Researcher: The binder covers a largely acidic surface of an OB domain-containing protein from a Thermoplasmatota archaeon.

The target sequence is MSRVKELYQLVSDIYSEDEFEETLEEKRDEFDGYFDDEALAHIIVAEEGRNEEAIDDIKDVEVGEECTVEGEIIDLGTLRTFENEDGEGKVRNVRIDDGTGTIKVVFWNEETEMVKEEFELGTKIRVINGYVQDKGYGKQLTTGRGGEIEVMEEDRRKKD

The starting binder is PSEEDRAEIRVLEGILRILLKIKRALIRILQRLRGMIRSAEERDPEIEKQFRIVKDEILLVKIVMNLIKRRIRALQ

Predicted starting complex, target first:
């Protein structure tokens, strides 16, 4: 049990061993046993945004896919407000750069508080399971269907 | 790099091109499934199951592609 156990450690703060085994069993059934436990463990870890092998290069993401990307904030857009049938809406965009490309990340409503409270130029974020769309201004990411944002800690040796 | 390394890189790049085509086909299927879920008046568990399966297949293709990209970088 070398590789599956190593992969489990990447999500052991989220899953107990029993929960991870139950999830493996569910995926075995969904795939009719076509994939071994190592492949399934890779999927589980990737779904949680913890599989480094599942992080996409921004240059390669395509409209219609869900992706996990990681980059540094190079632009903070302004907060905009609007009125709709449900009351006041808010939107704020940032742009991230992963060294292969840049992409806009769109934050809606309560998500904009994270931008206000946690983000500055140079902050490294991981967009987990973001949805790639193009609303006429190029590719952008949103988290609205189960994606999430993680603020990454910087390597301490890089801080001055 | 050595001639053996360059030959391996060429093979790996060929495999990446094939995987990219497979990924794109799976993305098209995913978008169709997403549209079916969005237009449904009631939830359909079988369609939602297929959506999860296709998402997982795309994740596996991405993982394999990234492992190959890492191998290519190591040979350069």
């Amino acid at each position: 049990m070398s590789r599956v156990k190593e992969l489990y450690q990447l999500v052991s703060d989220i899953y107990s061993e029993d929960e991870f085994e139950e999830t493996l069993e569910e995926k075995r059934d969904e795939f009719d046993g076509y994939f071994d436990d190592e492949a399934l463990a890779h999927i589980i870890v990737a779904e949680e945004g913890r599989n480094e092998e599942a992080i996409d290069d921004i240059k390669d993401v395509e409209v219609g896919e869900e992706c996990t990307v990681e980059g540094e904030i190079i632009d903070l857009g302004t907060l905009r407000t609007f009125e709709n049938e449900d009351g006041e809406g808010k939107v704020r965009n940032v742009r991230i750069d992963d060294g292969t490309g840049t992409i806009k990340v769109v934050f809606w409503n309560e998500e904009t508080e994270m931008v206000k409270e946690e983000f500055e130029l140079g902050t490294k974020i991981r967009v987990i399971n973001g949805y790639v769309q193009d609303k006429g201004y190029g590719k952008q990411l949103t988290t609205g269907r189960g994606g999430e944002i993680e603020v990454m800690e910087e390597d301490r040796r890089k801080k001055d | 790099p050595s001639e053996e390394d360059r030959a391996e890189i060429r093979v790996l790049e060929g495999i990446l091109r094939i995987l990219l085509k497979i990924k794109r086909a799976l993305i098209r299927i995913l978008q169709r499934l997403r549209g079916m879920i969005r237009s449904a008046e009631e939830r359909d568990p079988e369609i939602e199951k297929q959506f999860r399966i296709v998402k997982d297949e795309i994740l596996l293709v991405k993982i394999v592609m990234n492992l190959i990209k890492r191998r290519i970088r190591a040979l350069q």

How do they fit together?

Modeller: The binder's second helix lies across a hydrophobic patch formed by the target's F31, F35, A39 and I43, and reaches on to target E53. Its first helix follows target E62 to E66. All structures and changes in binding here are computed, with no measurement to confirm them. Each variant is compared with the template, the best design so far.

Researcher: Take Q31N+D56E+L59I. Binder Q31 touches target G64, and L59 touches target A46. Binder D56 lies against target F31 and I43 and pairs with K27, close to the like charges of E30 and E47.

Modeller: The variant ranks better and becomes the template. N31 and E56 keep the same partners, while I59 adds target I43. Fuller hydrophobic packing may help, though the substitutions cannot be credited separately.

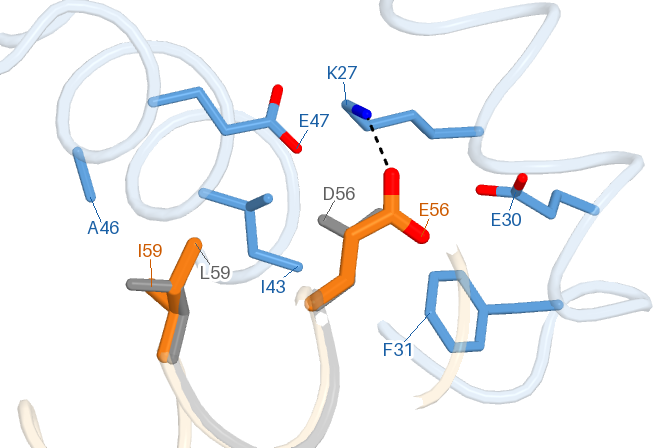
D56E and L59I near target K27, F31, I43 and A46, with old side chains gray, new ones orange and target residues blue. Throughout, dashed lines are the polar contacts of just the one model drawn; a bond that most other predictions lack is treated as absent in the text.

Researcher: What about R38Q+R52Y+E57G? Binder R38 has no lasting partner, R52 forms a salt bridge with target E30, and E57 grazes target F31.

Modeller: Computed binding goes down sharply. Q38 and Y52 only brush target R145 and E30 respectively, G57 has no stable contact, and binder I59 and L60 lose target I43 and A39. Glycine may destabilize the helix that carries these hydrophobic residues.

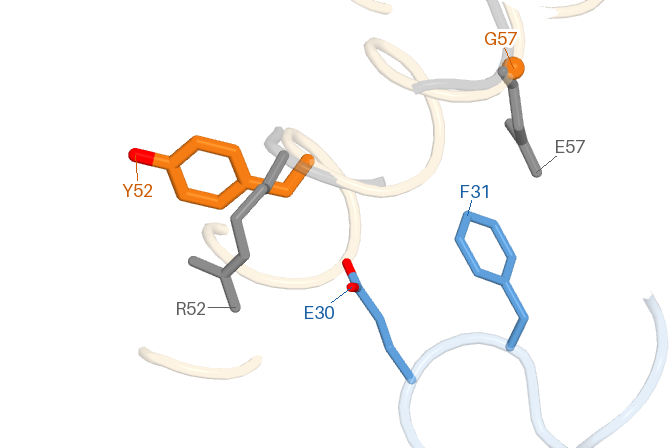
R52Y and E57G beside target E30 and F31.

Researcher: And N31M+R38E? Binder N31 rests against target G64, and R38 is still unpartnered.

Modeller: The ranking is about the same, so the template stays. M31 still touches G64. E38 gains a salt bridge to target R145, but binder R34 now sits near that positive charge and K23 loses its bridge to target E65. These changes may cancel.

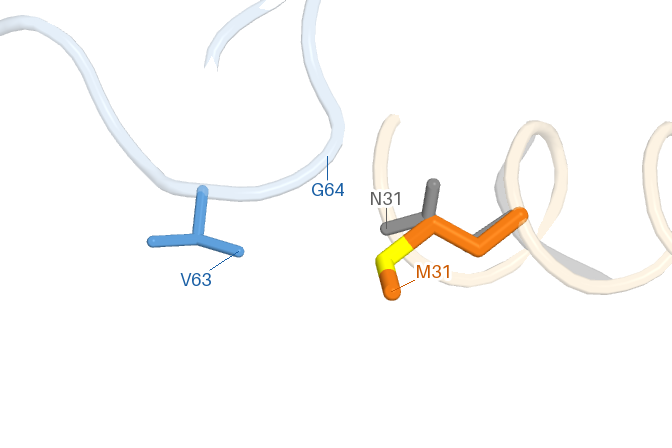
N31M beside target V63 and G64.

Researcher: Consider I53K+E56Y. Binder I53 touches target E30 and F31. E56 meets target K27, F31 and I43, with acidic E30 and E47 nearby.

Modeller: This is superior by the score, and both substitutions enter the template. K53 lies along target F31, Y34 and F35. Y56 hydrogen-bonds to target K27 and contacts F31, F35 and I43. The first helix gains polar contacts too, although R34 loses its bridge to target E66. The pair probably helps by covering more aromatic surface and removing a charge from among acids.

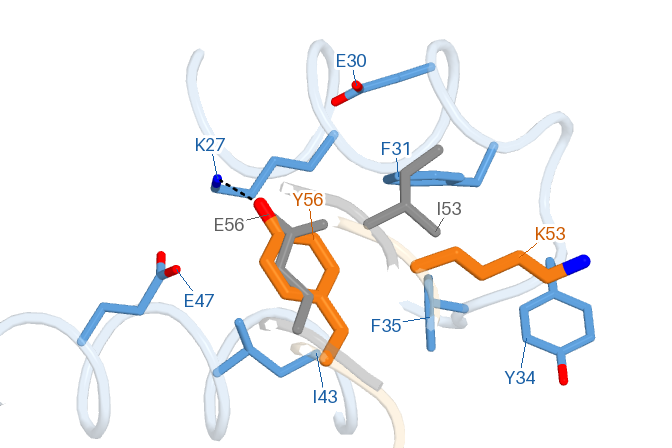
I53K and E56Y with target K27, F31, Y34, F35 and I43.

Researcher: How does R34S+I59Q fare? Binder R34 hydrogen-bonds to the backbone of target G64 and leans on Y131, near R145. I59 sits against target I43.

Modeller: It ranks far worse, and the binder shifts position. S34 has no lasting contact, Q59 only skims target N51 to A54, and binder K49 and R52 lose their hold around target E30 and F31. A polar amide probably suits the hydrophobic patch poorly, but shortening R34 may also contribute.

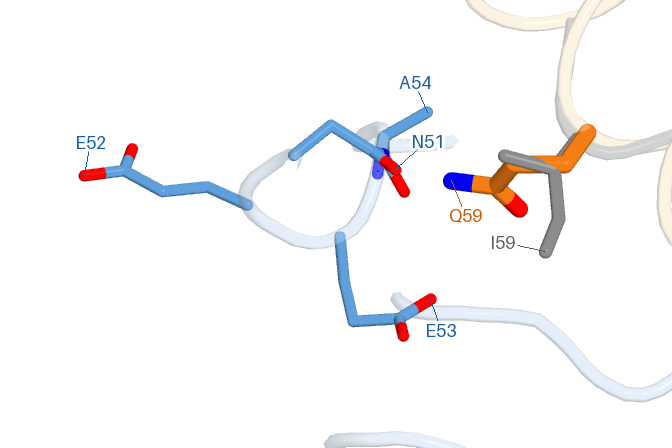
I59Q near target N51 to A54, with the old binder overlaid on the new pose.

Researcher: Now K53M+I59L+L67R. Binder K53 lies along the target's aromatic residues, I59 against target I43, and L67 against target E53.

Modeller: Computed binding is essentially unchanged, and none is kept. M53 retains the aromatic contacts, and L59 touches target I43 and A46. R67 bonds to target E53 and H42 but approaches positive R3, while binder K23 and N31 each give up a polar contact. Gains and losses could be masking each other.

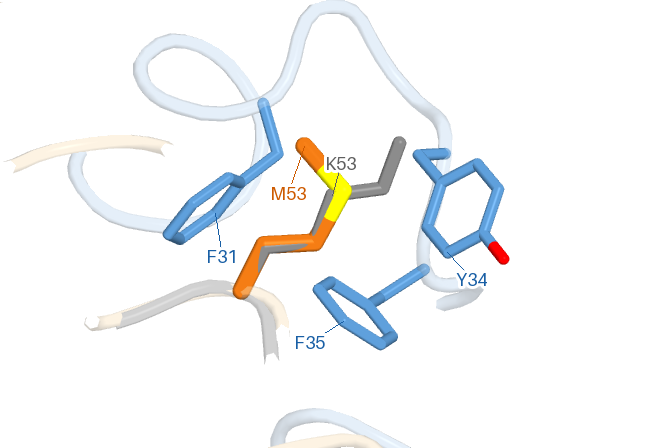
K53M against target F31, Y34 and F35.

Researcher: What of R24K+R34H+K49I? Binder R24 pairs with target E62, R34 meets target G64 and Y131, and K49 touches target F31 and bonds to the E30 backbone.

Modeller: It ranks level with the template. K24 preserves the salt bridge, H34 hydrogen-bonds to target R145 instead, and I49 keeps F31 without the backbone bond. These positions appear to allow some variety.

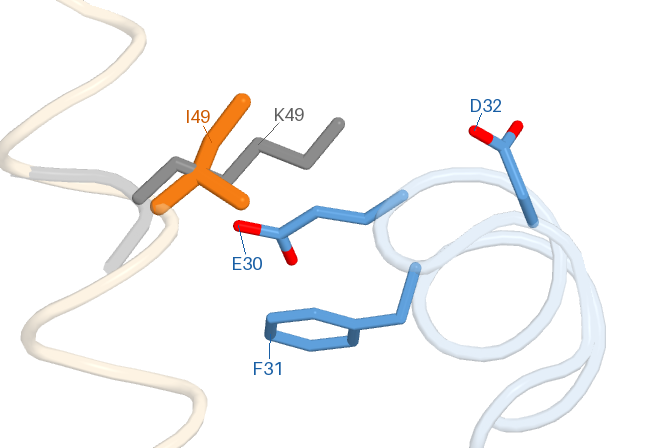
K49I beside target E30, F31 and D32.

Researcher: Take R52Y+K62R. Binder R52 pairs with target E30. K62 bridges target D56 and E65 and bonds to the E66 backbone.

Modeller: Neither design is superior by the score. Y52 merely grazes target F31. R62 keeps both salt bridges and trades the backbone bond for contact with target A54 and C67, so either basic residue seems to serve. Since Y52 is tolerated here, suspicion for the earlier drop falls more on E57G.

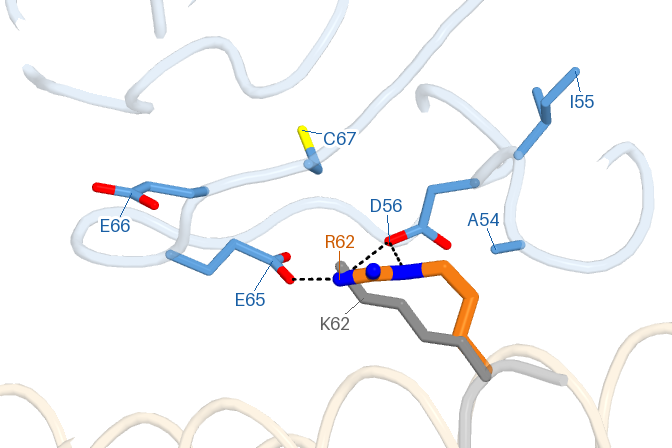
K62R among target A54, D56, E65, E66 and C67.

Researcher: And R24Y+K53D? Binder R24 has its bridge to target E62, and K53 covers target F31, Y34 and F35.

Modeller: The variant is far inferior by the score. Y24 touches E62 and bonds to the target's D60 backbone, but the salt bridge is gone. D53 loses Y34, and binder K49 loses its bond to target E30. Removing two positive charges and adding a negative one probably suits this acidic surface badly, though the blame cannot be divided.

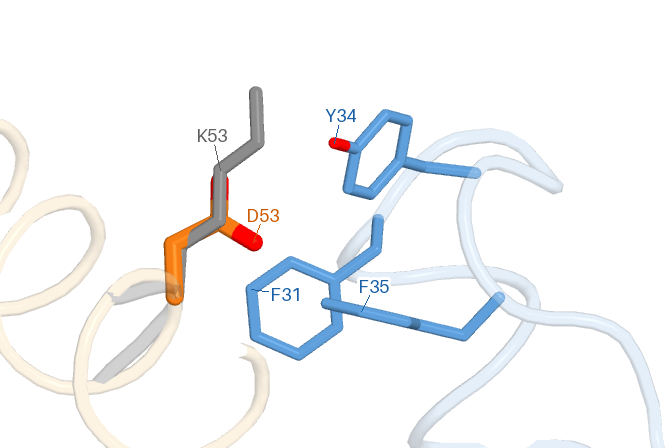
K53D against target F31, Y34 and F35.

Researcher: What does Y56L do alone? Binder Y56 contacts target F31, F35 and I43 and hydrogen-bonds to K27.

Modeller: Computed binding goes down. Leucine reaches the same hydrophobic residues but cannot bond to K27. This suggests that tyrosine offers more than the absence of charge, through its hydroxyl, its broad ring or both.

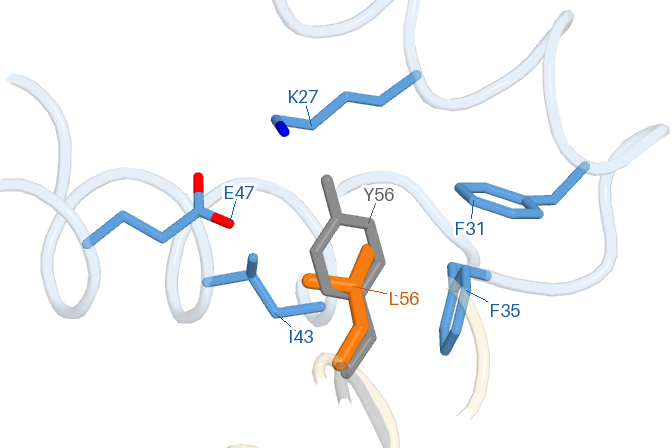
Y56L among target K27, F31, F35 and I43.

Researcher: Consider L60F+N66R+R70K. Binder L60 sits against target F35, A39 and I43. N66 bonds to the backbone of target E53 and I55, and R70 pairs with E53.

Modeller: That ranks worse. F60 and K70 keep their partners, while R66 exchanges the backbone bonds for a salt bridge to target D57. Asparagine's short amide may fit that backbone better, or the larger F60 may crowd its site.

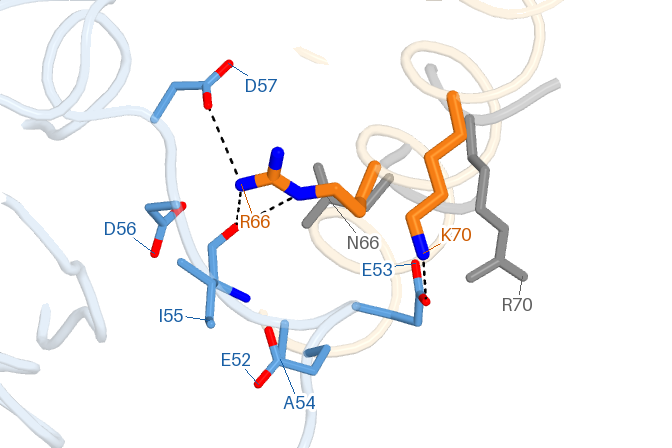
N66R and R70K along target E52 to D57.

Researcher: And R52L, where the binder's arginine pairs with target E30?

Modeller: Computed binding holds steady. L52 rests against target F31 instead, so the salt bridge seems replaceable.

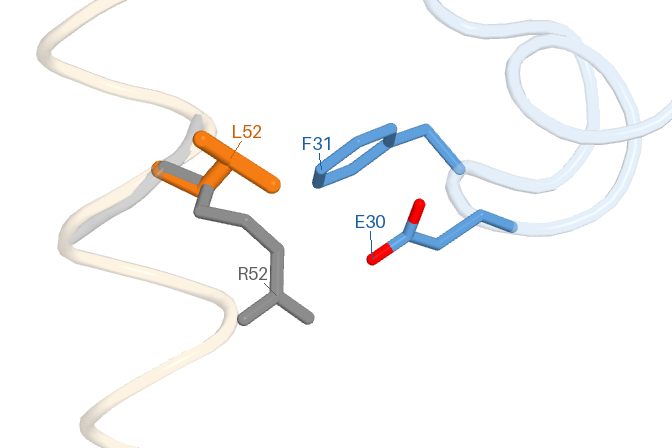
R52L beside target E30 and F31.

Researcher: What about R70Y? Binder R70 forms a salt bridge with target E53.

Modeller: The ranking hardly moves, although Y70 only brushes target E52 and E53. A bridge near the end of the helix may be too exposed to water to add much.

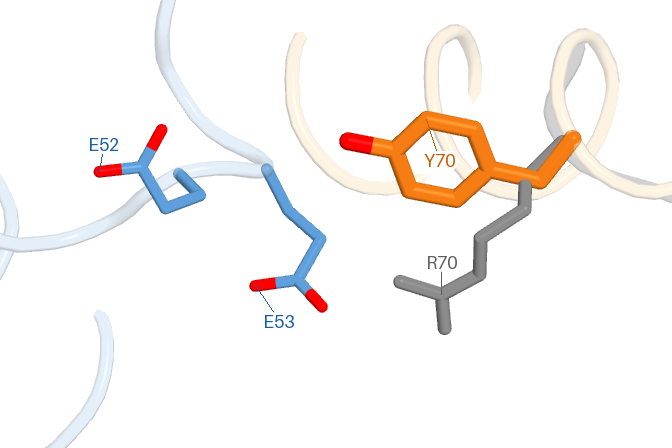
R70Y near target E52 and E53.

Researcher: Take R24K+L30I+L67H. Binder R24 pairs with target E62, L30 skims target G64 and E65, and L67 touches target E53.

Modeller: It is on a par with the template, which remains in place. K24 again keeps the bridge, while I30 and H67 have no stable partners. The two leucines apparently contribute little.

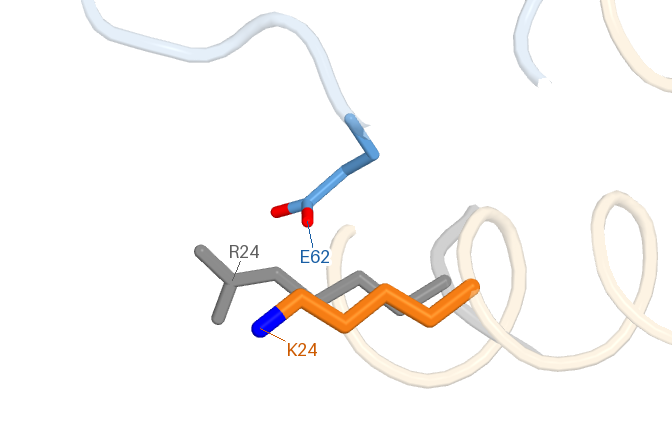
R24K beside target E62.

Researcher: How about L67R by itself, replacing the binder leucine next to target E53?

Modeller: Computed binding goes up, and this becomes the template. R67 stays against E53, adds a salt bridge to it and hydrogen-bonds to target H42, which seems to outweigh nearby target R3. The same substitution brought no net gain alongside K53M+I59L, suggesting that one or both of those offset it.

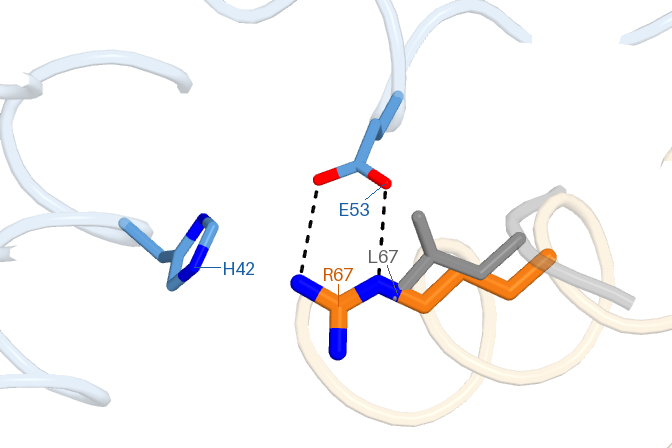
L67R with target H42 and E53.

Researcher: And K49R+L60F+K62Q? Binder K49 meets target E30 and F31, and L60 meets target F35, A39 and I43. K62 bonds to target D56, E65 and the E66 backbone.

Modeller: This is inferior by the score. R49 keeps most of its contacts, but F60 retains only A39. Q62 touches target A54 and D56 without the salt bridges or backbone bond. Both the lost charge and the poorer hydrophobic fit are plausible causes.

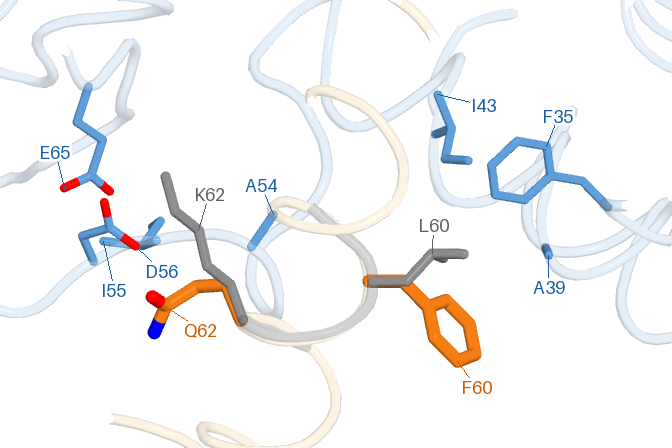
K62Q and L60F with target F35, A39, I43, D56 and E65.

Researcher: Which design is best overall?

Modeller: The one carrying Q31N+I53K+D56Y+L59I+L67R. It ranks far better than the start, and its interface is predicted with confidence.

Its sequence is PSEEDRAEIRVLEGILRILLKIKRALIRILNRLRGMIRSAEERDPEIEKQFRKVKYEIILVKIVMNRIKRRIRALQ

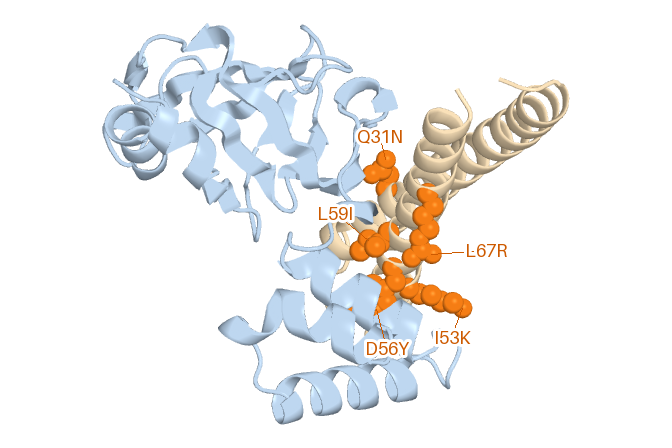
The whole final complex, with the target pale blue, the binder pale orange and side chains that differ from the start as orange spheres.

Researcher: What does this target want from a binder?

Modeller: The predictions favor a second helix that covers the target's hydrophobic patch. On the binder, that means tyrosine at 56, which also bonds to target K27, aliphatic side chains at 59, 60 and 63, and a long one such as lysine at 53, across the target's aromatic rings.

Around that core, they favor basic binder residues facing target acids: 24 toward E62, 62 toward D56 and E65, and arginine at 67 toward E53 and H42. Binder N66 supplies bonds to the target backbone. Not every salt bridge matters, since binder positions 52 and 70 tolerate losing theirs.

On the binder, leucine at 56 is disfavored in place of tyrosine. Glycine at 57, aspartate at 53, glutamine at 59 or 62, phenylalanine at 60 and arginine at 66 also look best avoided, though each appears only in combination with other substitutions.